# Nanobody design against redox-active disulfide protein 2

The target is redox-active disulfide protein 2 from an unclassified Roseburia, or possibly one domain of it.

Target sequence: MKKELLNVKVVGRGCDKYFELLGIVQKAFHNKKQMVTIEEVNNEKEISRLGIRQMPALLVDGRMVVQGTTFETGMVMNALKEM

Starting nanobody, numbered sequentially along the chain: DVQLVESGGGLVQAGGSLRLSCAASGFTFDFNVMYWGRQAPGKGREWVSGIITYTGYIAYASSVKGRFTISRDNAKNTLYLQMNNLKPEDTALYYCVKLVFTDGDDKDYPLLFTYWGQGTQVTVSS

Modelled complex:
Amino acid sequence: MKKELLNVKVVGRGCDKYFELLGIVQKAFHNKKQMVTIEEVNNEKEISRLGIRQMPALLVDGRMVVQGTTFETGMVMNALKEM
Amino acid sequence: DVQLVESGGGLVQAGGSLRLSCAASGFTFDFNVMYWGRQAPGKGREWVSGIITYTGYIAYASSVKGRFTISRDNAKNTLYLQMNNLKPEDTALYYCVKLVFTDGDDKDYPLLFTYWGQGTQVTVSS
């Protein structure tokens, strides 16, 4: 069951995989009915507060969906679609 | 078919400025991710700065933040990198990359295709 407003956090430091993940997330919700808030978390203090150990990371409503660099577009899209 | 052509590299003294261009041809999609990378001689590739063209989101590697500015001219389908206060350690082959997401439907997820330019050399002398 989808929420009316979904909170998505894309966490990381500027690198190609972080930017790739952010692009996938934004593409996933482009022209979709789902209302979302997409936050880019790249501040070191905030990253530490969230307890992220492998970057980049993707959190959806607080759930860890992606951690590290091994994600693929389809995997991420599937995970977001089921929410 | 997408082609990326970089230009604007050259020899410049430390403290100087250069503006790189990456002209993209082929497709113009609503949702593109583009970035600049660089590779110094004998070293691995380093991500420098990126932009998501639909939303205008921009990010920089910490080593260039405050000195480099990425921008895009949508009418010309061209990505720019303004490089100020150049340092010898900025010497590298600079290349642009474009990530293109296809349109998905109920049966097919969007696919990601990655396109690379051949690069333009930047040499910063001390």

All structures and effects described here are computed rather than measured, and real binding may differ.

## 1. Thr102Val and Tyr109Phe

The first mutant combines Thr102Val and Tyr109Phe in CDR3, and predicted affinity is essentially unchanged. Binder Thr102 only grazes target Lys27, and valine makes no lasting contact. Without its hydroxyl, the binder ring at 109 moves from target Met77 and Asn78 to Gly74, perhaps trading one helical contact surface for a comparable one. The starting design remains the baseline.

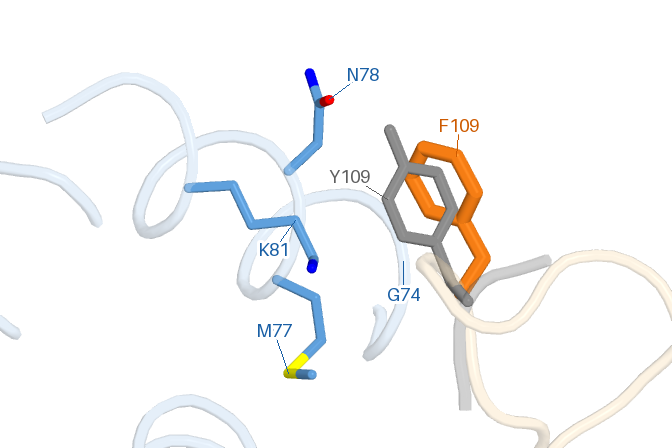
Binder Tyr109Phe near target Gly74, Met77, Asn78 and Lys81, with the old side chain gray, the new one orange and target residues blue. In every panel, a dashed line is a polar contact in that particular model; some don't hold up in repeat predictions, and the text doesn't count them.

## 2. Asp30Asn and Tyr57Phe

Asp30Asn in CDR1 and Tyr57Phe in CDR2 leave predicted affinity about level, and neither is kept. Binder position 30 has no stable target contact in either form. Phenylalanine at 57 lies against target Phe19, Leu22 and Glu40 just as tyrosine does, suggesting that the ring matters more than its hydroxyl.

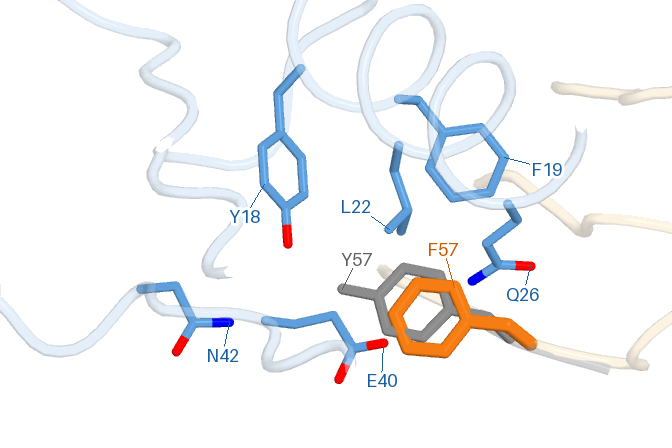
Binder Tyr57Phe with target Phe19, Leu22, Glu40 and nearby residues.

## 3. Thr55Ser and Thr102Leu

With Thr55Ser in CDR2 and Thr102Leu in CDR3, predicted affinity holds steady and the baseline stands. Serine retains the hydrogen bond from binder position 55 to target Gln26, so the threonine methyl appears dispensable. Leucine at binder position 102, like valine, finds no consistent partner.

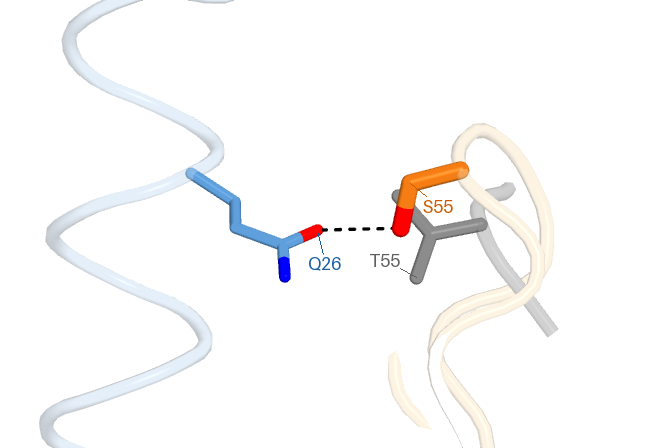
Binder Thr55Ser beside target Gln26.

## 4. Val33Ile

Val33Ile, in CDR1, increases predicted affinity and becomes the baseline. Valine touches target Phe19, whereas isoleucine also reaches Gly23. A helical glycine leaves a hollow in the surface, which the extra carbon plausibly helps fill. Binder Ile52 also gains contact with target Gly23, while binder Phe101 loses it and binder Pro110 leaves target Lys27.

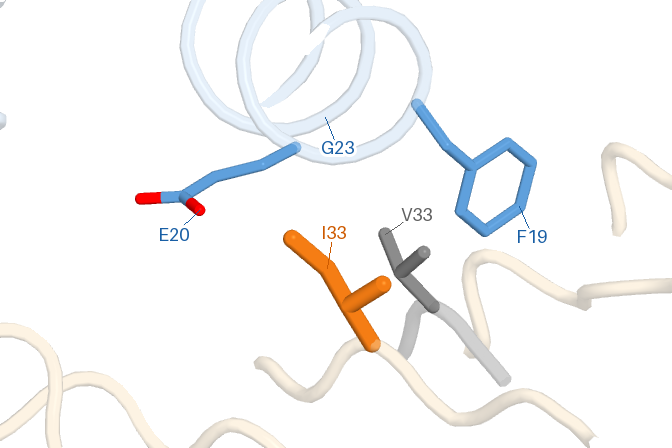
Binder Val33Ile with target Phe19, Glu20 and Gly23.

## 5. Tyr35Phe and Phe101Leu

Pairing Tyr35Phe in CDR1 with Phe101Leu in CDR3 decreases predicted affinity sharply, so both are dropped. Stripped of its hydroxyl, binder residue 35 loses target Asp16. The smaller leucine at 101 keeps target Ile24 and Lys27 but no longer spans to Thr73 and Met77. Either loss, or both, could be responsible.

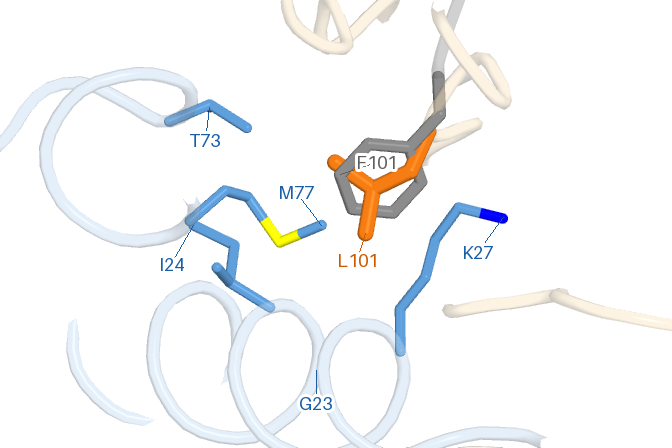
Binder Phe101Leu with target Ile24, Lys27, Thr73, Met77 and Gly23.

## 6. Ile52His

Predicted affinity decreases greatly with Ile52His in CDR2, which is discarded. In the baseline, binder Ile52 rests on a nonpolar patch formed by target Phe19, Leu22 and Gly23. The mutant cannot be placed reliably, but a flat, polar imidazole is probably a poor match for this patch in both shape and chemistry.

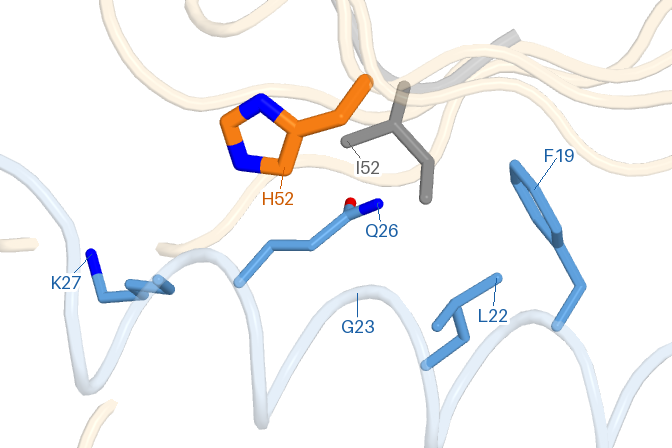
Binder Ile52His with target Phe19, Leu22, Gly23 and nearby residues.

## 7. Tyr35Phe and Tyr54Arg

Tyr35Phe, now with Tyr54Arg in CDR2, again gives a large decrease in predicted affinity and is set aside. No dependable binding arrangement emerges. Binder Tyr35 normally meets target Asp16, and binder Tyr54 meets target His30. Arginine might be repelled by nearby target Lys27, although the recurrence of Tyr35Phe also casts suspicion on the missing hydroxyl.

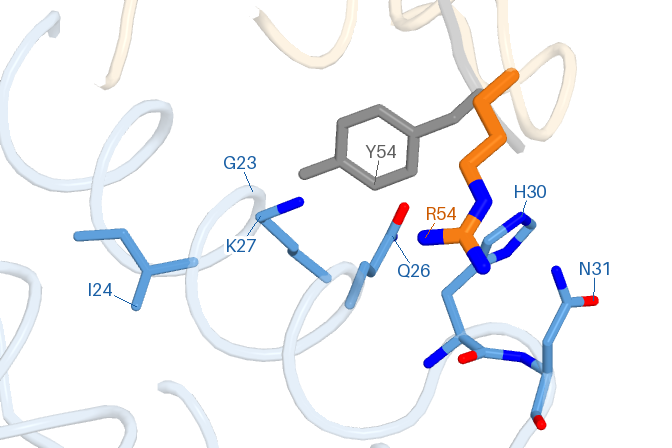
Binder Tyr54Arg, laid onto the earlier design's pose, near target Gln26, Lys27 and His30.

## 8. Tyr57Arg and Ala59Arg

The CDR2 substitutions Tyr57Arg and Ala59Arg decrease predicted affinity steeply and are not retained. Baseline Tyr57 covers target Phe19 and Leu22 and hydrogen-bonds to Glu40, while binder Ala59 also touches target Phe19. The mutant's position is uncertain. Long, charged side chains may disrupt this largely nonpolar contact, despite the neighboring acid.

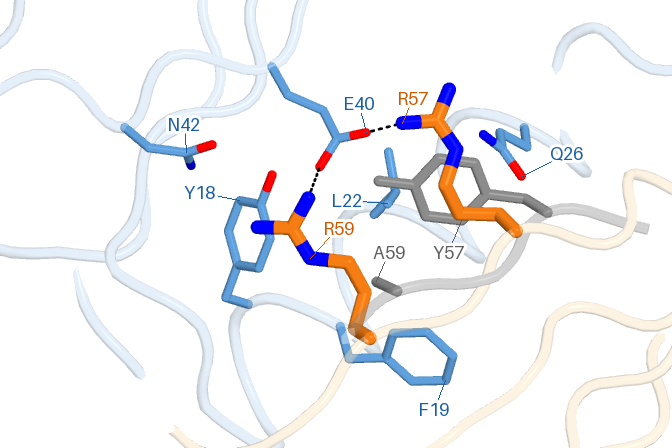
Binder Tyr57Arg and Ala59Arg around target Phe19, Leu22 and Glu40.

## 9. Ile52Trp and Tyr54Met

For Ile52Trp with Tyr54Met, predicted affinity decreases markedly, leaving the baseline in place. No convincing complex is modelled. Tryptophan may be too bulky for the space binder Ile52 occupies over target Phe19, Leu22 and Gly23, and methionine removes the ring beside target His30. Their effects cannot be separated.

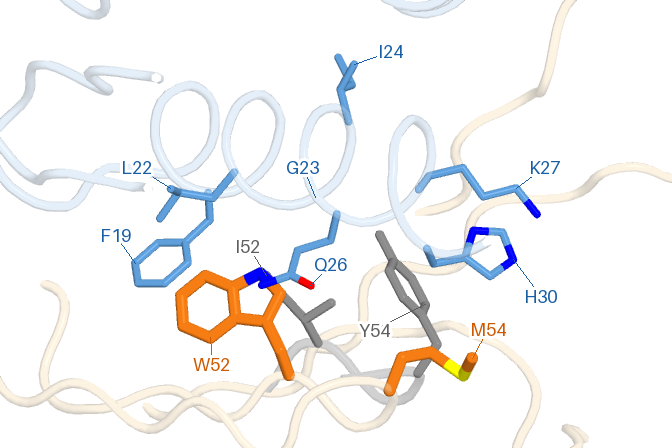
Binder Ile52Trp and Tyr54Met near target Phe19, Leu22, Gly23 and His30.

## 10. Ala59Trp and Leu112His

Ala59Trp in CDR2 and Leu112His in CDR3 produce a large decrease in predicted affinity and are abandoned. The model does not settle on an orientation. Tryptophan could crowd target Phe19, which alanine already reaches, while histidine replaces a nonpolar binder side chain lying against target Glu20 and Thr73.

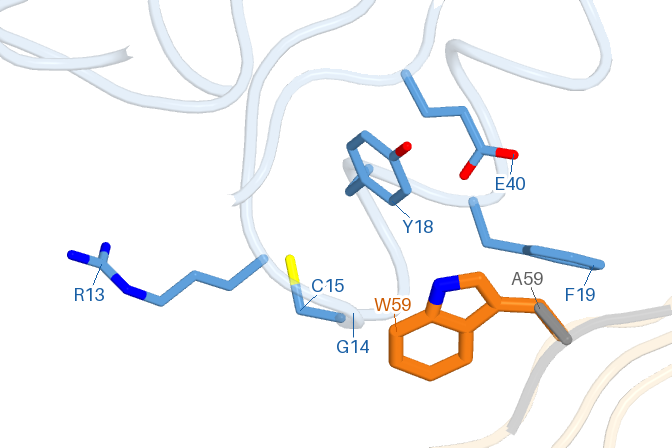
Binder Ala59Trp, laid onto the earlier design's pose, near target Gly14, Cys15 and Phe19.

## 11. Leu99Phe

Leu99Phe in CDR3 decreases predicted affinity and is not adopted. Both side chains contact target Glu20, so the larger ring gains no partner. Elsewhere, binder Tyr35 picks up target Phe19, but binder Ile52 and Ala59 lose target Gly23 and Phe19, respectively. The added bulk may lever CDR2 out of its close fit.

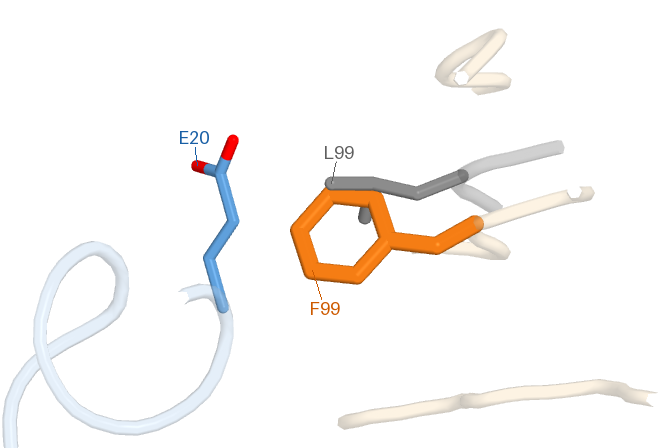
Binder Leu99Phe beside target Glu20.

## 12. Tyr57Asp

Predicted affinity decreases with Tyr57Asp, and tyrosine stays. Aspartate gives up the contacts with target Phe19, Leu22 and Glu40, probably because it is short and shares the charge of Glu40. The binder shifts: its framework Arg45 forms a salt bridge with target Asp16, while its Tyr35 and Trp47 lose that residue. The new charge pair apparently does not compensate.

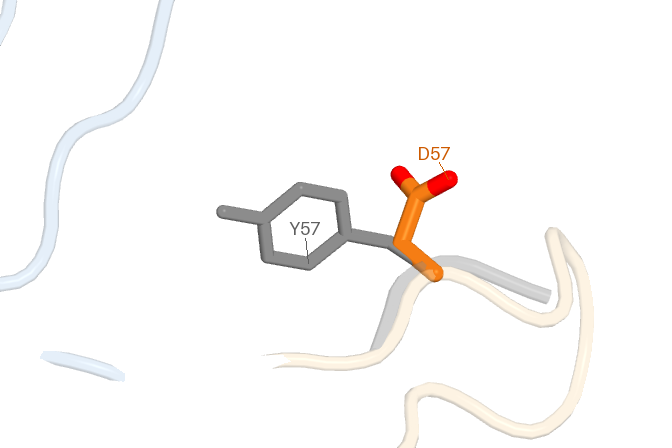
Binder Tyr57Asp, with the old binder laid onto the new pose and no target residue close enough to be drawn.

## 13. Gly50Ala and Tyr54His

Combining Gly50Ala and Tyr54His in CDR2 decreases predicted affinity severely, and neither is carried forward. The resulting placement is unreliable. Binder Gly50 just brushes target Phe19, so even a methyl might crowd it. Alternatively, a smaller, more polar ring at binder position 54 may fit target His30 poorly.

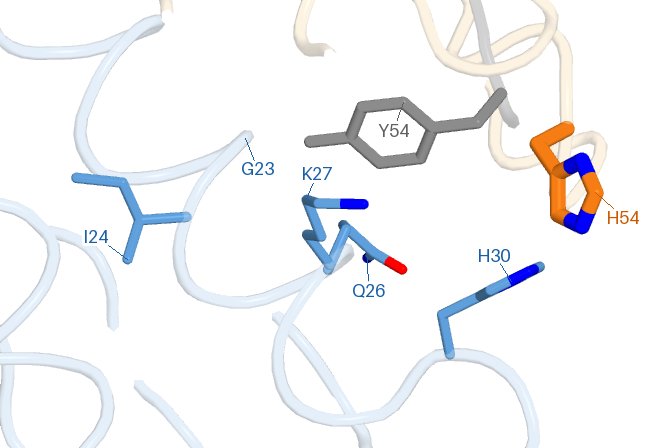
Binder Tyr54His near target Gln26, Lys27 and His30.

## 14. Tyr54Phe and Lys107Asp

Tyr54Phe in CDR2 with Lys107Asp in CDR3 increases predicted affinity, making this mutant the baseline. Where tyrosine touches only target His30, phenylalanine also lies along Gln26 and Lys27, perhaps settling closer without a hydroxyl to accommodate. Binder residue 107 makes no persistent contact, but its charge reversal could act at a distance, so credit cannot be assigned. Binder Leu112 gains target Ile24, and binder Phe101 loses target Thr73.

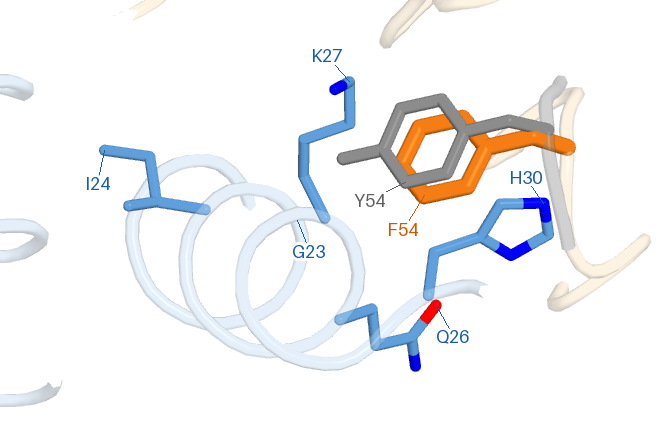
Binder Tyr54Phe with target Gln26, Lys27, His30 and nearby residues.

## 15. Phe31Tyr

Phe31Tyr in CDR1 makes little difference to predicted affinity, and the baseline is retained. Either ring sits against target Lys27 and His30, and the added hydroxyl forms no evident hydrogen bond. Binder Phe101 recovers target Thr73 without apparent benefit.

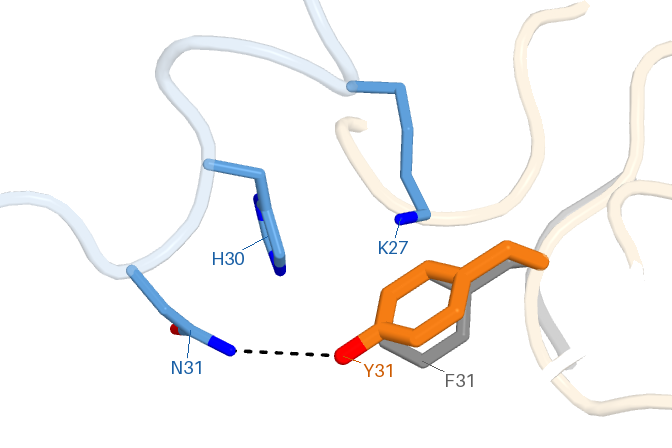
Binder Phe31Tyr with target Lys27, His30 and Asn31.

## 16. Pro110Thr and Phe113Leu

Predicted affinity stays much the same with Pro110Thr and Phe113Leu in CDR3, so neither is taken up. Threonine preserves proline's contact with target Met77, and binder position 113 remains without a regular partner. Binder Phe101 and Asp107 gain target Thr73 and Met77, respectively. This part of the loop seems tolerant.

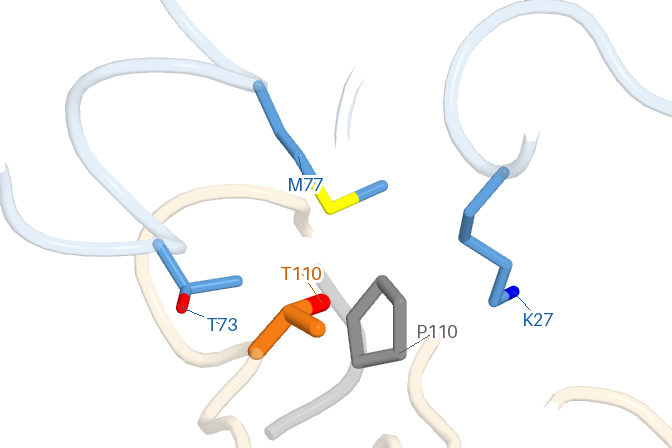
Binder Pro110Thr with target Lys27, Thr73 and Met77.

## 17. Phe31Tyr and Asn32Ser

When Phe31Tyr is joined by Asn32Ser in CDR1, predicted affinity increases and both enter the baseline. Binder Tyr31 keeps target Lys27 and His30, while target Thr73 passes from binder Leu112 to Phe101. Since Phe31Tyr alone is neutral, the gain points to serine or to the combination. Neither asparagine nor serine holds a target contact, so the contacts do not explain it.

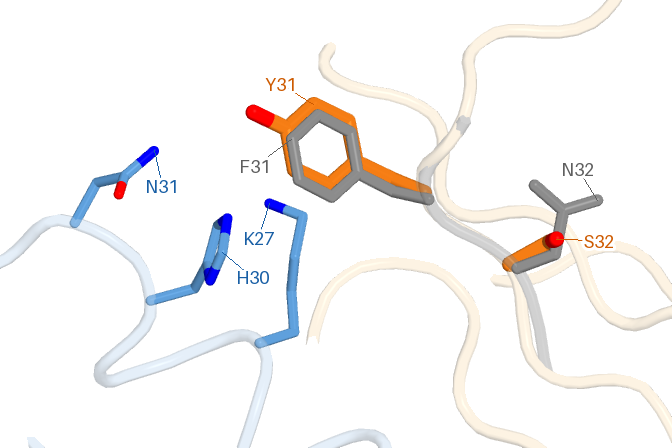
Binder Phe31Tyr and Asn32Ser near target Lys27, His30 and Asn31.

## 18. Ile33Phe

Ile33Phe decreases predicted affinity, and isoleucine is kept. The ring meets the same target residues, Phe19, Glu20 and Gly23. Although binder Tyr35 and Leu112 gain contacts, binder Ile52 loses target Gln26, binder Ala59 loses target Phe19, and the salt bridge from binder Asp108 to target Lys81 breaks. Phenylalanine probably overfills a space that valine underfills.

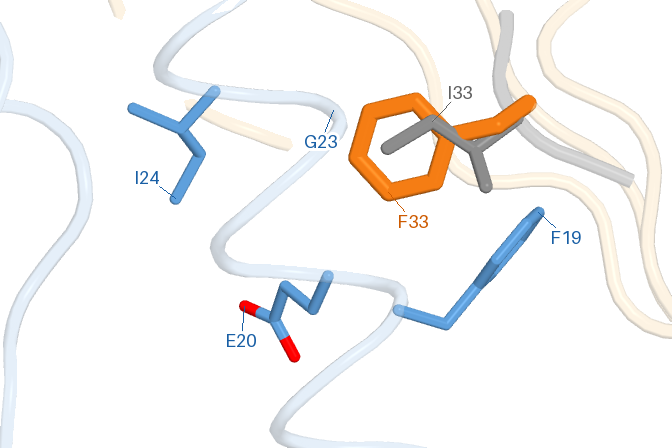
Binder Ile33Phe with target Phe19, Glu20, Gly23 and Ile24.

## The resulting design

The best design is mutant 17, carrying Phe31Tyr, Asn32Ser, Val33Ile, Tyr54Phe and Lys107Asp. Its predicted affinity is far higher than that of the starting design, and its interface is modelled with moderate confidence.

Final sequence: DVQLVESGGGLVQAGGSLRLSCAASGFTFDYSIMYWGRQAPGKGREWVSGIITFTGYIAYASSVKGRFTISRDNAKNTLYLQMNNLKPEDTALYYCVKLVFTDGDDDDYPLLFTYWGQGTQVTVSS

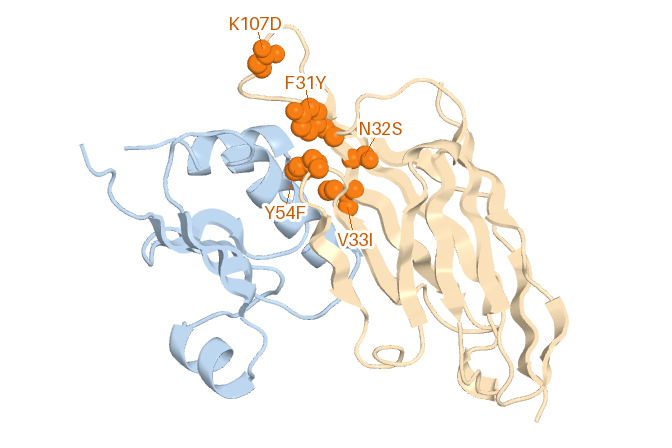
The final complex, with the target pale blue, the binder pale orange and side chains that differ from the start as orange spheres.

## What the predictions favor

The predictions favor a close, mostly nonpolar fit along the target helix bearing Phe19, Leu22 and Gly23. Binder positions 33 and 52 suit isoleucine, and position 57 suits an aromatic ring. Framework Trp47 covers target Gly14, Cys15, Asp16 and Phe19, though it is never varied. Toward target Lys27 and His30, the favored design places rings at binder positions 31 and 54, with phenylalanine at 54 and a hydroxyl at 55 for target Gln26.

In the binder's CDR3, leucines at 99 and 112 flank target Glu20, Phe101 spans target Ile24, Lys27 and Thr73, and Asp108 pairs with target Lys81. Binder positions 102, 109, 110 and 113 tolerate the changes tried.

The predictions disfavor phenylalanine at binder positions 33 and 99, histidine at 52 and aspartate at 57. Paired substitutions also suggest, less firmly, keeping the binder's Tyr35 and Phe101, leaving positions 50 and 59 small, and avoiding extra bulk or charge around target Phe19.